Designing a helical minibinder for a Gluconobacter DUF596 protein

The target, a DUF596 domain-containing protein from Gluconobacter: MPAFTDAQVRNWIEYGGDDLYLFYSTVTDESFPELDPHEKRELFLEVLEYCLQKRYLLLKAHPEFVAYKYSTMRPGEKGNPKQPHTPKEFVEYFRISWPDPAQSKDYDIDVVINLEMGGRMWWAIDGNEPTEWFNDYPENFQWPRKNNPG

The starting binder, 76 residues with three helices: MTRKERKERRKEVLGPNADKIIDDLRKAIYKLAEIKFELKKIQNGDVGEEFSEELDDLIDEIDDVIRKIRDIKKEL

Co-folded model of the target and the binder:
């Protein structure tokens, strides 16, 4: 696994945009195109953990996506649905549902889905307060329904 | 393009509600992914091979739309 520096991470944040997939692409595909999909996954997860530990990045998992991930697991698989809160919990949250490149018909889009459905992100590195959008998960959030459009 | 420059460009292109518009594009991806997952659940339910192939075609179309939204966001 390639090592990275704080200066490299800050540079990746500068050009990765407001989107976890674009950040993933910046860290992996653009910076280390020679890595295989497994290596790219692990590099990104290490960088993600670093950003969360340093509080450069804030994440909030999407409550219904957490529940959805565990509802599609086979009987007997590990998983009580839990909201991730710590950096290591978020890393495992993304790893457990990371697409298998050998089984994925469109791997890049499956990675987009895994990262976009992971929740909301806010780059806190500038000290700006998160937007109301970032904080707008109600305590009992549910996916929109026919008689409760959200 | 730096984060500051991108934020200024977004206001020029999308107007004062740029952050909400970007969030709405993300929500559109969420809805498309949910539809995709529901189609895959039907496909995994022992349907016939011909119907399974029709579901594959629909899933491919959904993935194409998700890709287009991602590409639009990348330019914003």
């Amino acid at each position: 696994m390639p090592a990275f520096t704080d200066a490299q991470v800050r540079n990746w944040i500068e050009y990765g945009g407001d989107d976890l997939y674009l950040f993933y692409s910046t860290v992996t595909d653009e910076s280390f195109p020679e890595l295989d999909p497994h290596e790219k996954r692990e590099l990104f997860l290490e960088v993600l953990e670093y950003c969360l530990q340093k509080r450069y990045l804030l994440l909030k998992a999407h409550p219904e996506f957490v529940a959805y991930k565990y509802s599609t697991m086979r009987p007997g698989e590990k998983g009580n649905p839990k909201q991730p809160h710590t950096p290591k919990e978020f890393v495992e949250y993304f790893r457990i549902s990371w697409p298998d490149p050998a089984q994925s018909k469109d791997y890049d889009i499956d990675v987009v889905i895994n990262l976009e459905m992971g929740g909301r992100m806010w780059w806190a590195i500038d000290g700006n307060e998160p937007t109301e959008w970032f904080n707008d998960y109600p305590e009992n959030f549910q996916w929109p329904r026919k008689n409760n459009p959200g | 393009m730096t984060r500051k420059e991108r934020k200024e460009r977004r206001k020029e292109v999308l107007g004062p509600n740029a952050d909400k518009i970007i969030d709405d594009l993300r929500k559109a991806i969420y809805k498309l992914a949910e539809i995709k997952f529901e189609l895959k659940k039907i496909q995994n339910g022992d349907v016939g091979e011909e119907f399974s192939e029709e579901l594959d075609d629909l899933i491919d179309e959904i993935d194409d739309v998700i890709r287009k939204i991602r590409d639009i966001k990348k330019e914003l």

The site on the target combines nonpolar and aromatic side chains (Y21, F65, Y68, I109, I113, M117, W133) with many acidic ones (E14, D18, D19, D106, D110, E116). All structures and binding outcomes here come from computation, not experiment. Mutated positions belong to the binder, and the residues they contact belong to the target.

1. A33L and E34Y alter helix 2, where A33 touches target I113 and E34 has no steady partner. The predicted verdict is reduced binding. L33 adds target F65 and Y34 reaches W143, P144 and R145, but the binder moves, and its R26 and I29 lose target E116. The added bulk may displace the helix. Both mutations are dropped.

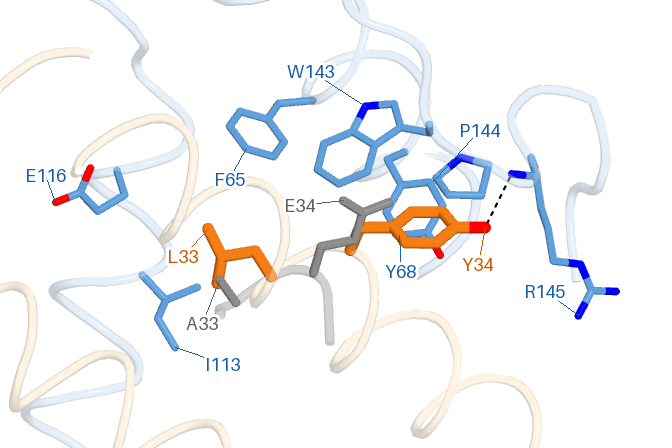
A33L and E34Y near target F65, I113, W143 and R145, with old side chains gray, new ones orange and target residues blue. The close-ups each come from a single predicted structure, whose polar contacts are dashed; only those that persist from model to model count as bonds in the text.

2. D63L and R67M replace two helix 3 residues that touch target I109. D63 lies near the like-charged D106, with which R67 forms a salt bridge. Predicted engagement of the target wanes sharply. L63 contacts I109 and I113, and M67 contacts V112, in a shifted pose. The new nonpolar contacts apparently cannot repay the lost bridge and disturbed packing.

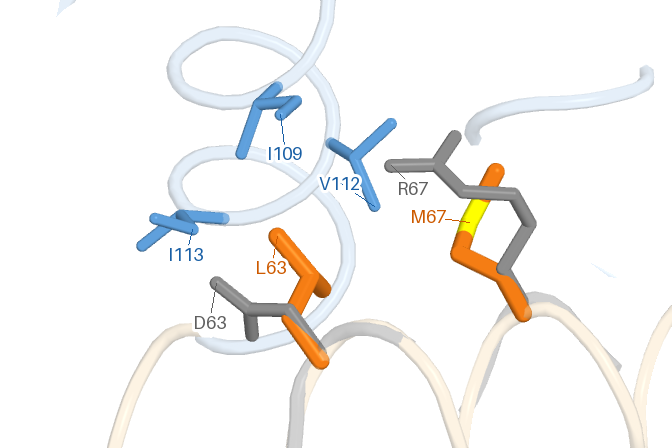
D63L and R67M beside target I109, V112 and I113, with the old binder laid onto the new pose.

3. D19K, I29F, D56S and R67E come together. Binder D19 and D56 only graze the target, I29 rests on target E116, and R67 pairs with D106. Placed in the best design so far, they shift predicted binding very unfavorably. K19 pairs with target E132 and F29 adds V112 and I113, but the pose changes and E67 faces D106 with like charge. That repulsion is a plausible contributor.

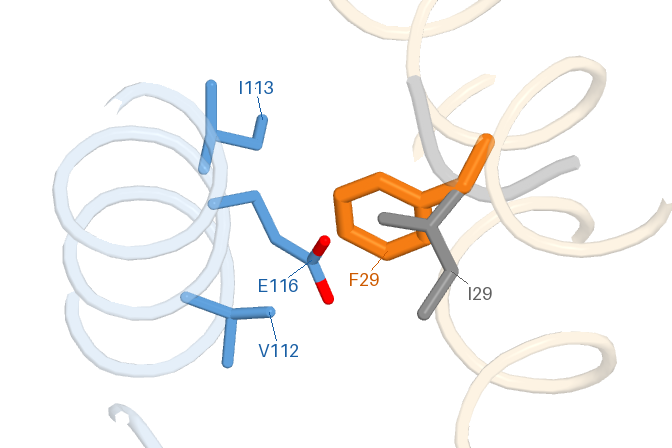
I29F with target V112, I113 and E116.

4. D23E and D63E lengthen two acids. D23 hydrogen-bonds to target W133, while D63 touches I109. Due to this pair, the modelled interaction is undermined. E23 trades its hydrogen bond for a salt bridge with target R120, and E63 leaves I109 and lies near both D106 and D110. Exchanging packing for more repulsion could explain the decline.

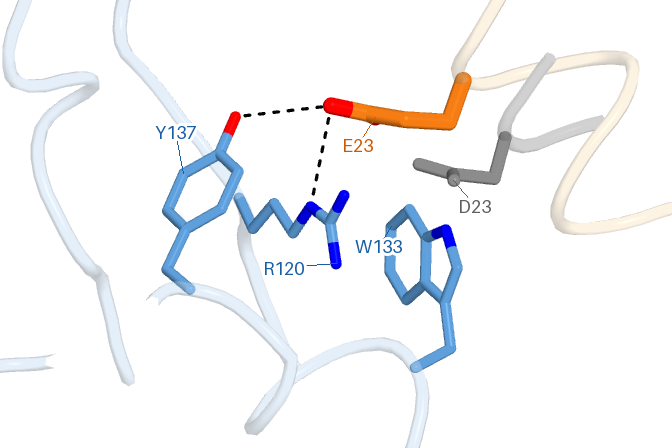
D23E with target R120, W133 and Y137.

5. E34V and R70Y replace an acid with no steady contact and an arginine lying against target Y21. The predicted annotation is affinity-enhancing. V34 meets target Y68, to which binder E38 now hydrogen-bonds. Y70 keeps Y21, adds V112 and hydrogen-bonds to target D19. A ring tipped with a hydroxyl suits such a mixed surface, though either mutation could be responsible. Both are carried forward.

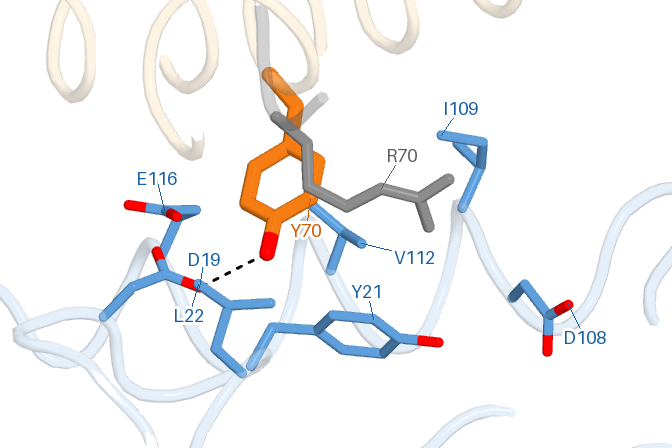
R70Y among target D19, Y21, L22 and V112.

6. The next variant combines R10A, D19E, F37I and K74I. R10 forms a salt bridge with target D18, binder D19 touches W133, F37 contacts Y68 and I113, and K74 has no steady partner. The set may render the binder less potent, according to the prediction. I37 exchanges I113 for T72 and M117, and I74 reaches L22, but A10 loses D18. The missing charge pair is one likely cost.

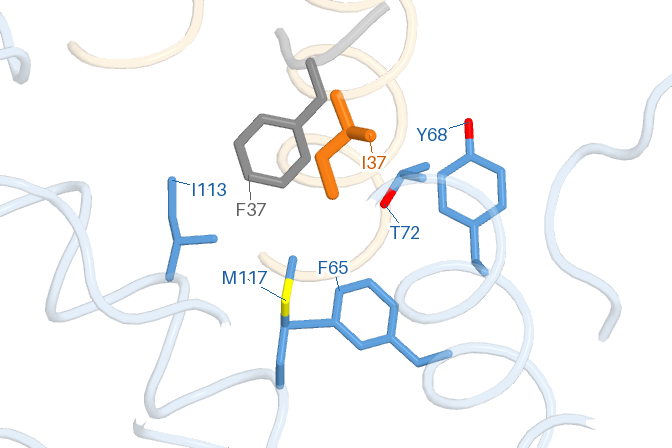
F37I with target Y68, T72, I113 and M117.

7. R6A, E8F, F37L and E38R follow. R6 touches target G17, E8 has no steady contact, F37 lies against Y68 and I113, and E38 hydrogen-bonds to Y68. The computed verdict is weaker binding. The pose shifts, and L37 gains F65 and M117 while losing I113. A6, F8 and R38 hold no steady partners, so the contacts surrendered at positions 6 and 38 may matter.

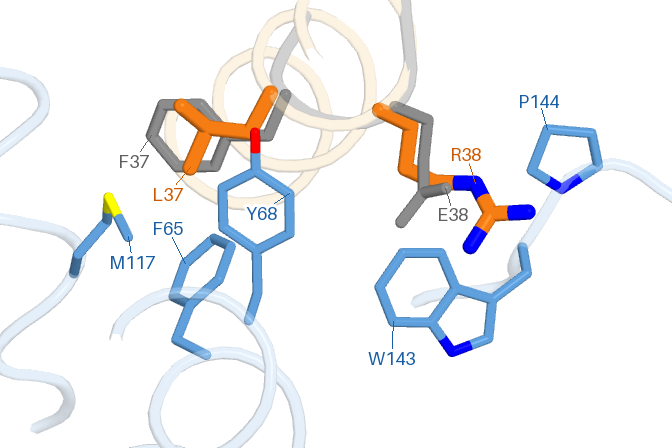
F37L and E38R near target F65, Y68 and M117, with the old binder laid onto the new pose.

8. R3K and D19V change an arginine that pairs with target E14 and D126 and touches I13 and W123, and an aspartate resting on W133. Modelled engagement wanes. K3 turns to target D18 and W133, while V19 has no steady contact. Positive charge alone seems insufficient at position 3, perhaps because arginine's broad, flat tip can serve more partners than lysine's.

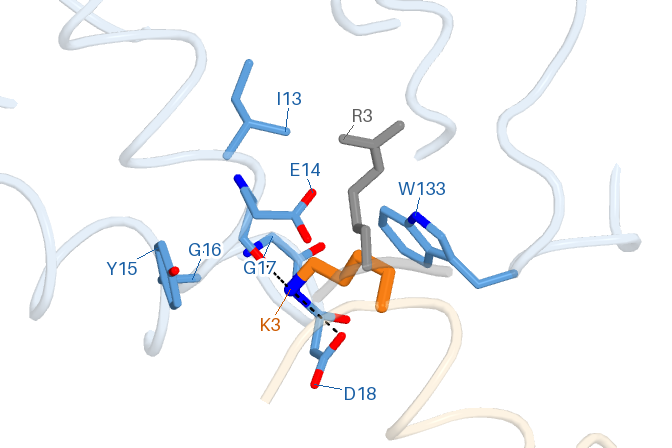
R3K with target I13, E14, D18 and W133.

9. F37W and D63E enlarge a ring that contacts target Y68 and I113, and an acid that touches I109 near D110. In the best design so far, they move predicted binding steeply downward. W37 keeps only Y68, and E63 loses I109 while staying near the like-charged D110. Both larger side chains appear to fit the target's isoleucines less well.

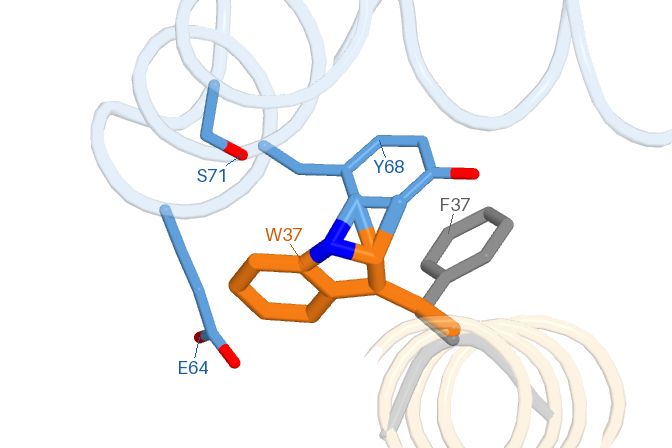
F37W near target E64, Y68 and S71, with the old binder laid onto the new pose.

10. Y30R and I66V come next. Y30 hydrogen-bonds to the backbone of target E64 and contacts F65, Y68 and M117, while I66 touches I109 and I113. Due to these mutations, the predicted interaction is reinforced. In a shifted pose, R30 keeps F65 and M117 and forms a salt bridge with E116, while V66 retains I109. Arginine plausibly offers both a stalk for packing and a complementary charge, though its effect is not isolated. Both are kept.

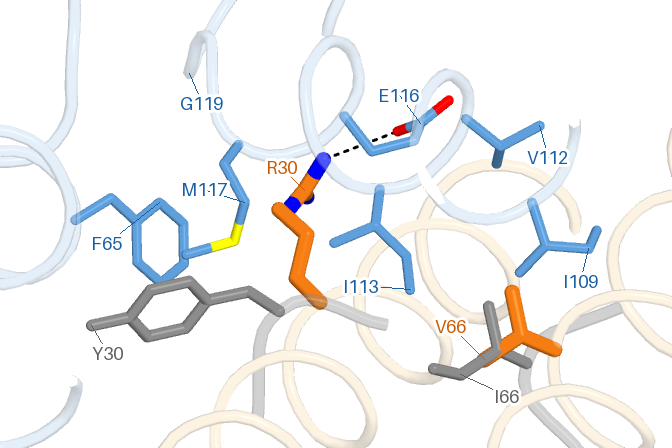
Y30R and I66V with target F65, I109, E116 and M117.

11. R3E, R6E, F37Y and E38P are made together. R3 holds target E14, R6 touches D18, F37 now rests on M117, and E38 hydrogen-bonds to Y68. The computed annotation is strongly affinity-reducing. The binder moves, and although Y37 gains contacts, including a hydrogen bond to D110, E3 loses E14 and E6 loses D18. Acids probably suit this acidic patch poorly, and proline may strain helix 2.

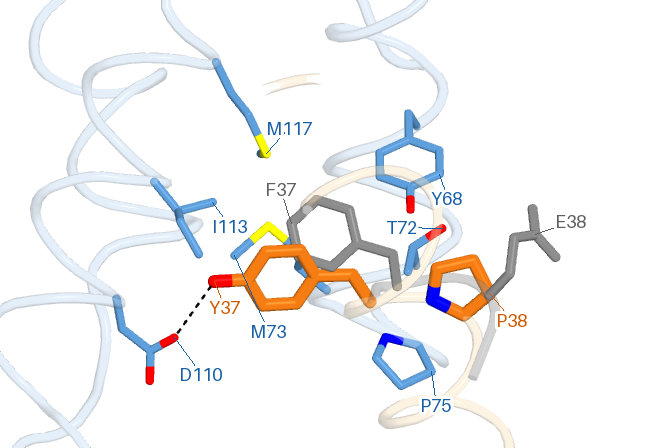
F37Y and E38P with target Y68, T72, D110, I113 and M117.

12. R3Y and K7N replace the arginine on target E14 and a lysine without a steady partner. The prediction is that they may leave the binder less potent. Y3 preserves a backbone hydrogen bond to E14 but lies against T131 and W133, which N7 only brushes. As with lysine and glutamate, the replacement at position 3 stops packing against E14, a possible shared cause.

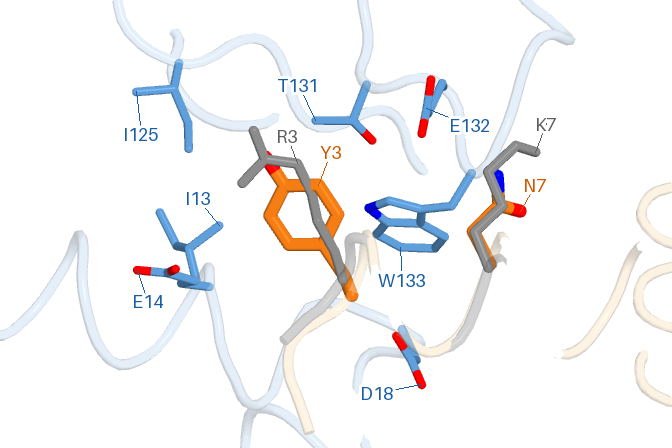
R3Y and K7N near target E14, T131 and W133.

13. R6K and I29L are conservative changes to residues touching target D18 and E116, respectively. The modelled verdict is reduced binding. K6 still touches D18, but L29 scarcely reaches E116, and binder R26 and V34 lose their links to target D18 and Y68. Side-chain shape may therefore matter even when chemistry is preserved.

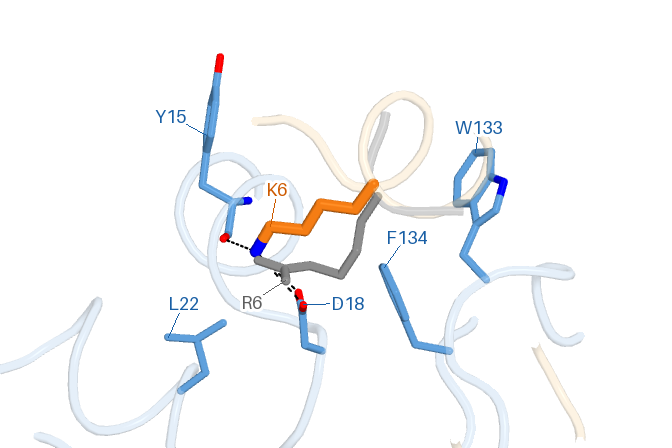
R6K with target Y15, D18 and W133.

14. This variant carries K7V, I29Y, K36L and K41D. Neither K7 nor K41 has a steady contact, I29 touches target E116, and K36 forms a salt bridge with D110. Predicted engagement falls markedly. Y29 keeps E116, V7 and D41 contribute little or no contact, and L36 merely grazes I113. Losing the bridge to D110 is the most evident explanation.

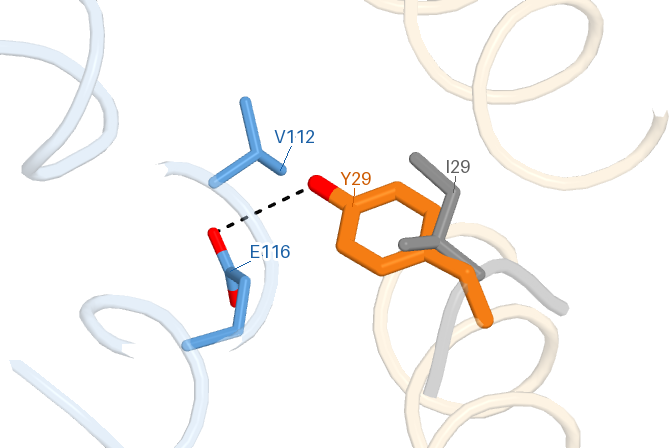
I29Y beside target V112 and E116.

15. K36L and D63W replace the lysine paired with target D110 and the aspartate that sits near it, against I109. Introduced into the best design so far, they shift expected binding very unfavorably. W63 contacts D106, I109 and D110 and hydrogen-bonds to D110, yet L36 again loses the salt bridge. Two large declines sharing K36L suggest that this charge pair matters.

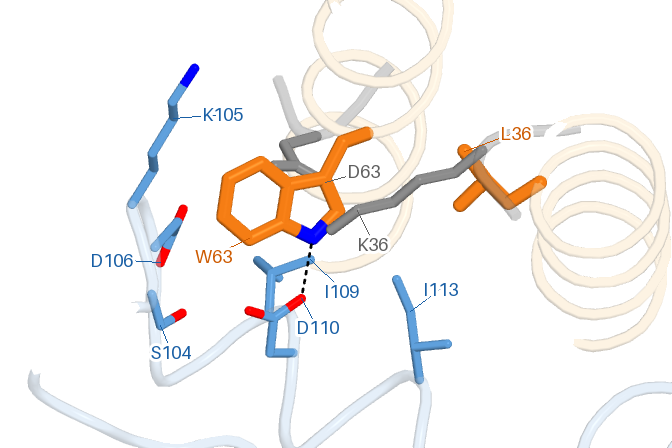
K36L and D63W with target D106, I109, D110 and I113.

16. I29L and E38P alter residues that rest on target E116 and hydrogen-bond to Y68, respectively. Due to this pair, the computed interaction is severely undermined. L29 keeps E116 and P38 touches Y68, but the hydrogen bond is gone. Proline also lacks the backbone NH that supports a helix, which may help explain why both P38 variants fare so badly.

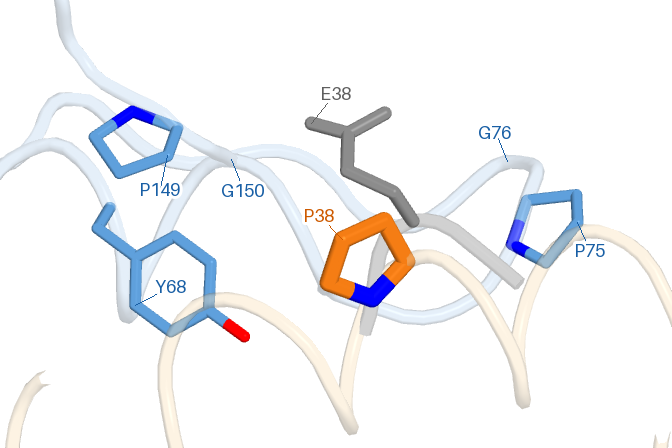
E38P with target Y68, P75 and P149.

17. R26H, V34L, K41D and K74R are combined. R26 forms a salt bridge with target D18, V34 touches Y68, K41 has no steady partner, and K74 skims L22. The modelled annotation is affinity-enhancing. H26 contacts target D19 and hydrogen-bonds to E116, L34 spreads across E64, F65 and Y68, and R74 settles on L22. Binder R30 moves from E116 to a hydrogen bond with H62. Broader packing probably helps, while D41 has no steady contact. All four are kept.

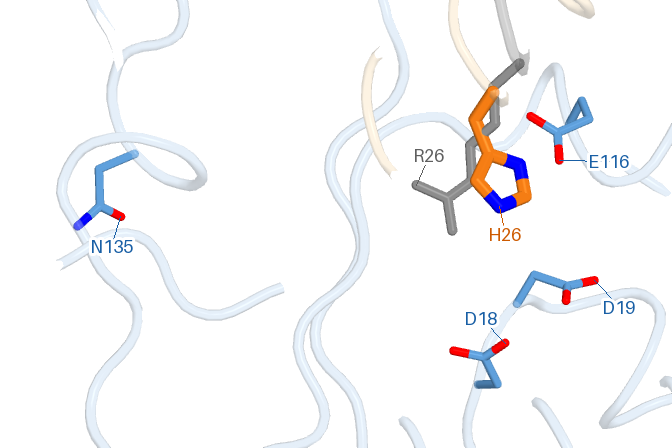
R26H with target D18, D19 and E116.

The best design overall is variant 17, which carries R26H, Y30R, E34L, K41D, I66V, R70Y and K74R and is predicted to bind far better than the start: MTRKERKERRKEVLGPNADKIIDDLHKAIRKLALIKFELKDIQNGDVGEEFSEELDDLIDEIDDVVRKIYDIKREL

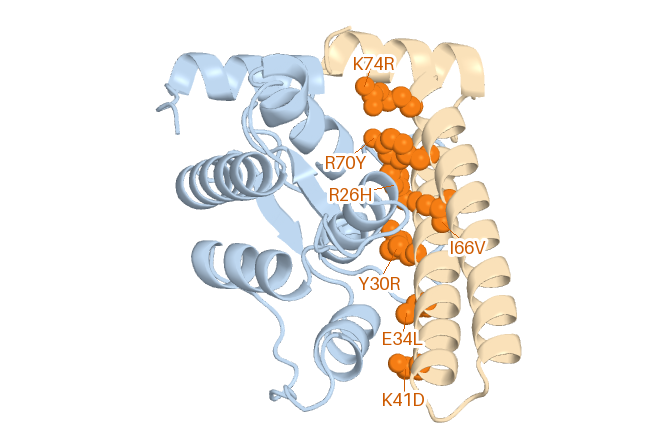
The final complex, with the target pale blue, the binder pale orange and side chains that differ from the start as orange spheres.

The predictions favor a binder that packs against the target's nonpolar residues while pairing with the surrounding acids. Because mutations always came in groups, preferences at single positions remain inferences. On helix 1, arginines at 3, 6 and 10 serve target E14, D18 and D126. On helix 2, the favored residues are H26 and I29 at target E116, R30 at H62 and F65, a medium aliphatic side chain at 34 against Y68, and A33 and F37 at I113. Binder K36 supplies the charge for target D110, and E38 the hydrogen bond to Y68. On helix 3, D63, V66 and R67 cover target I109, with R67 also pairing with D106, while Y70 and R74 meet target D19, Y21 and L22.

The predictions disfavor reversing positive charges that face target acids, trading the salt bridges at 36 and 67 for nonpolar side chains, and placing proline at 38. Every variant that replaces I29, F37 or D63 also fares worse, even though D63 sits near a like charge. Extra bulk and new contacts do not by themselves improve predicted binding.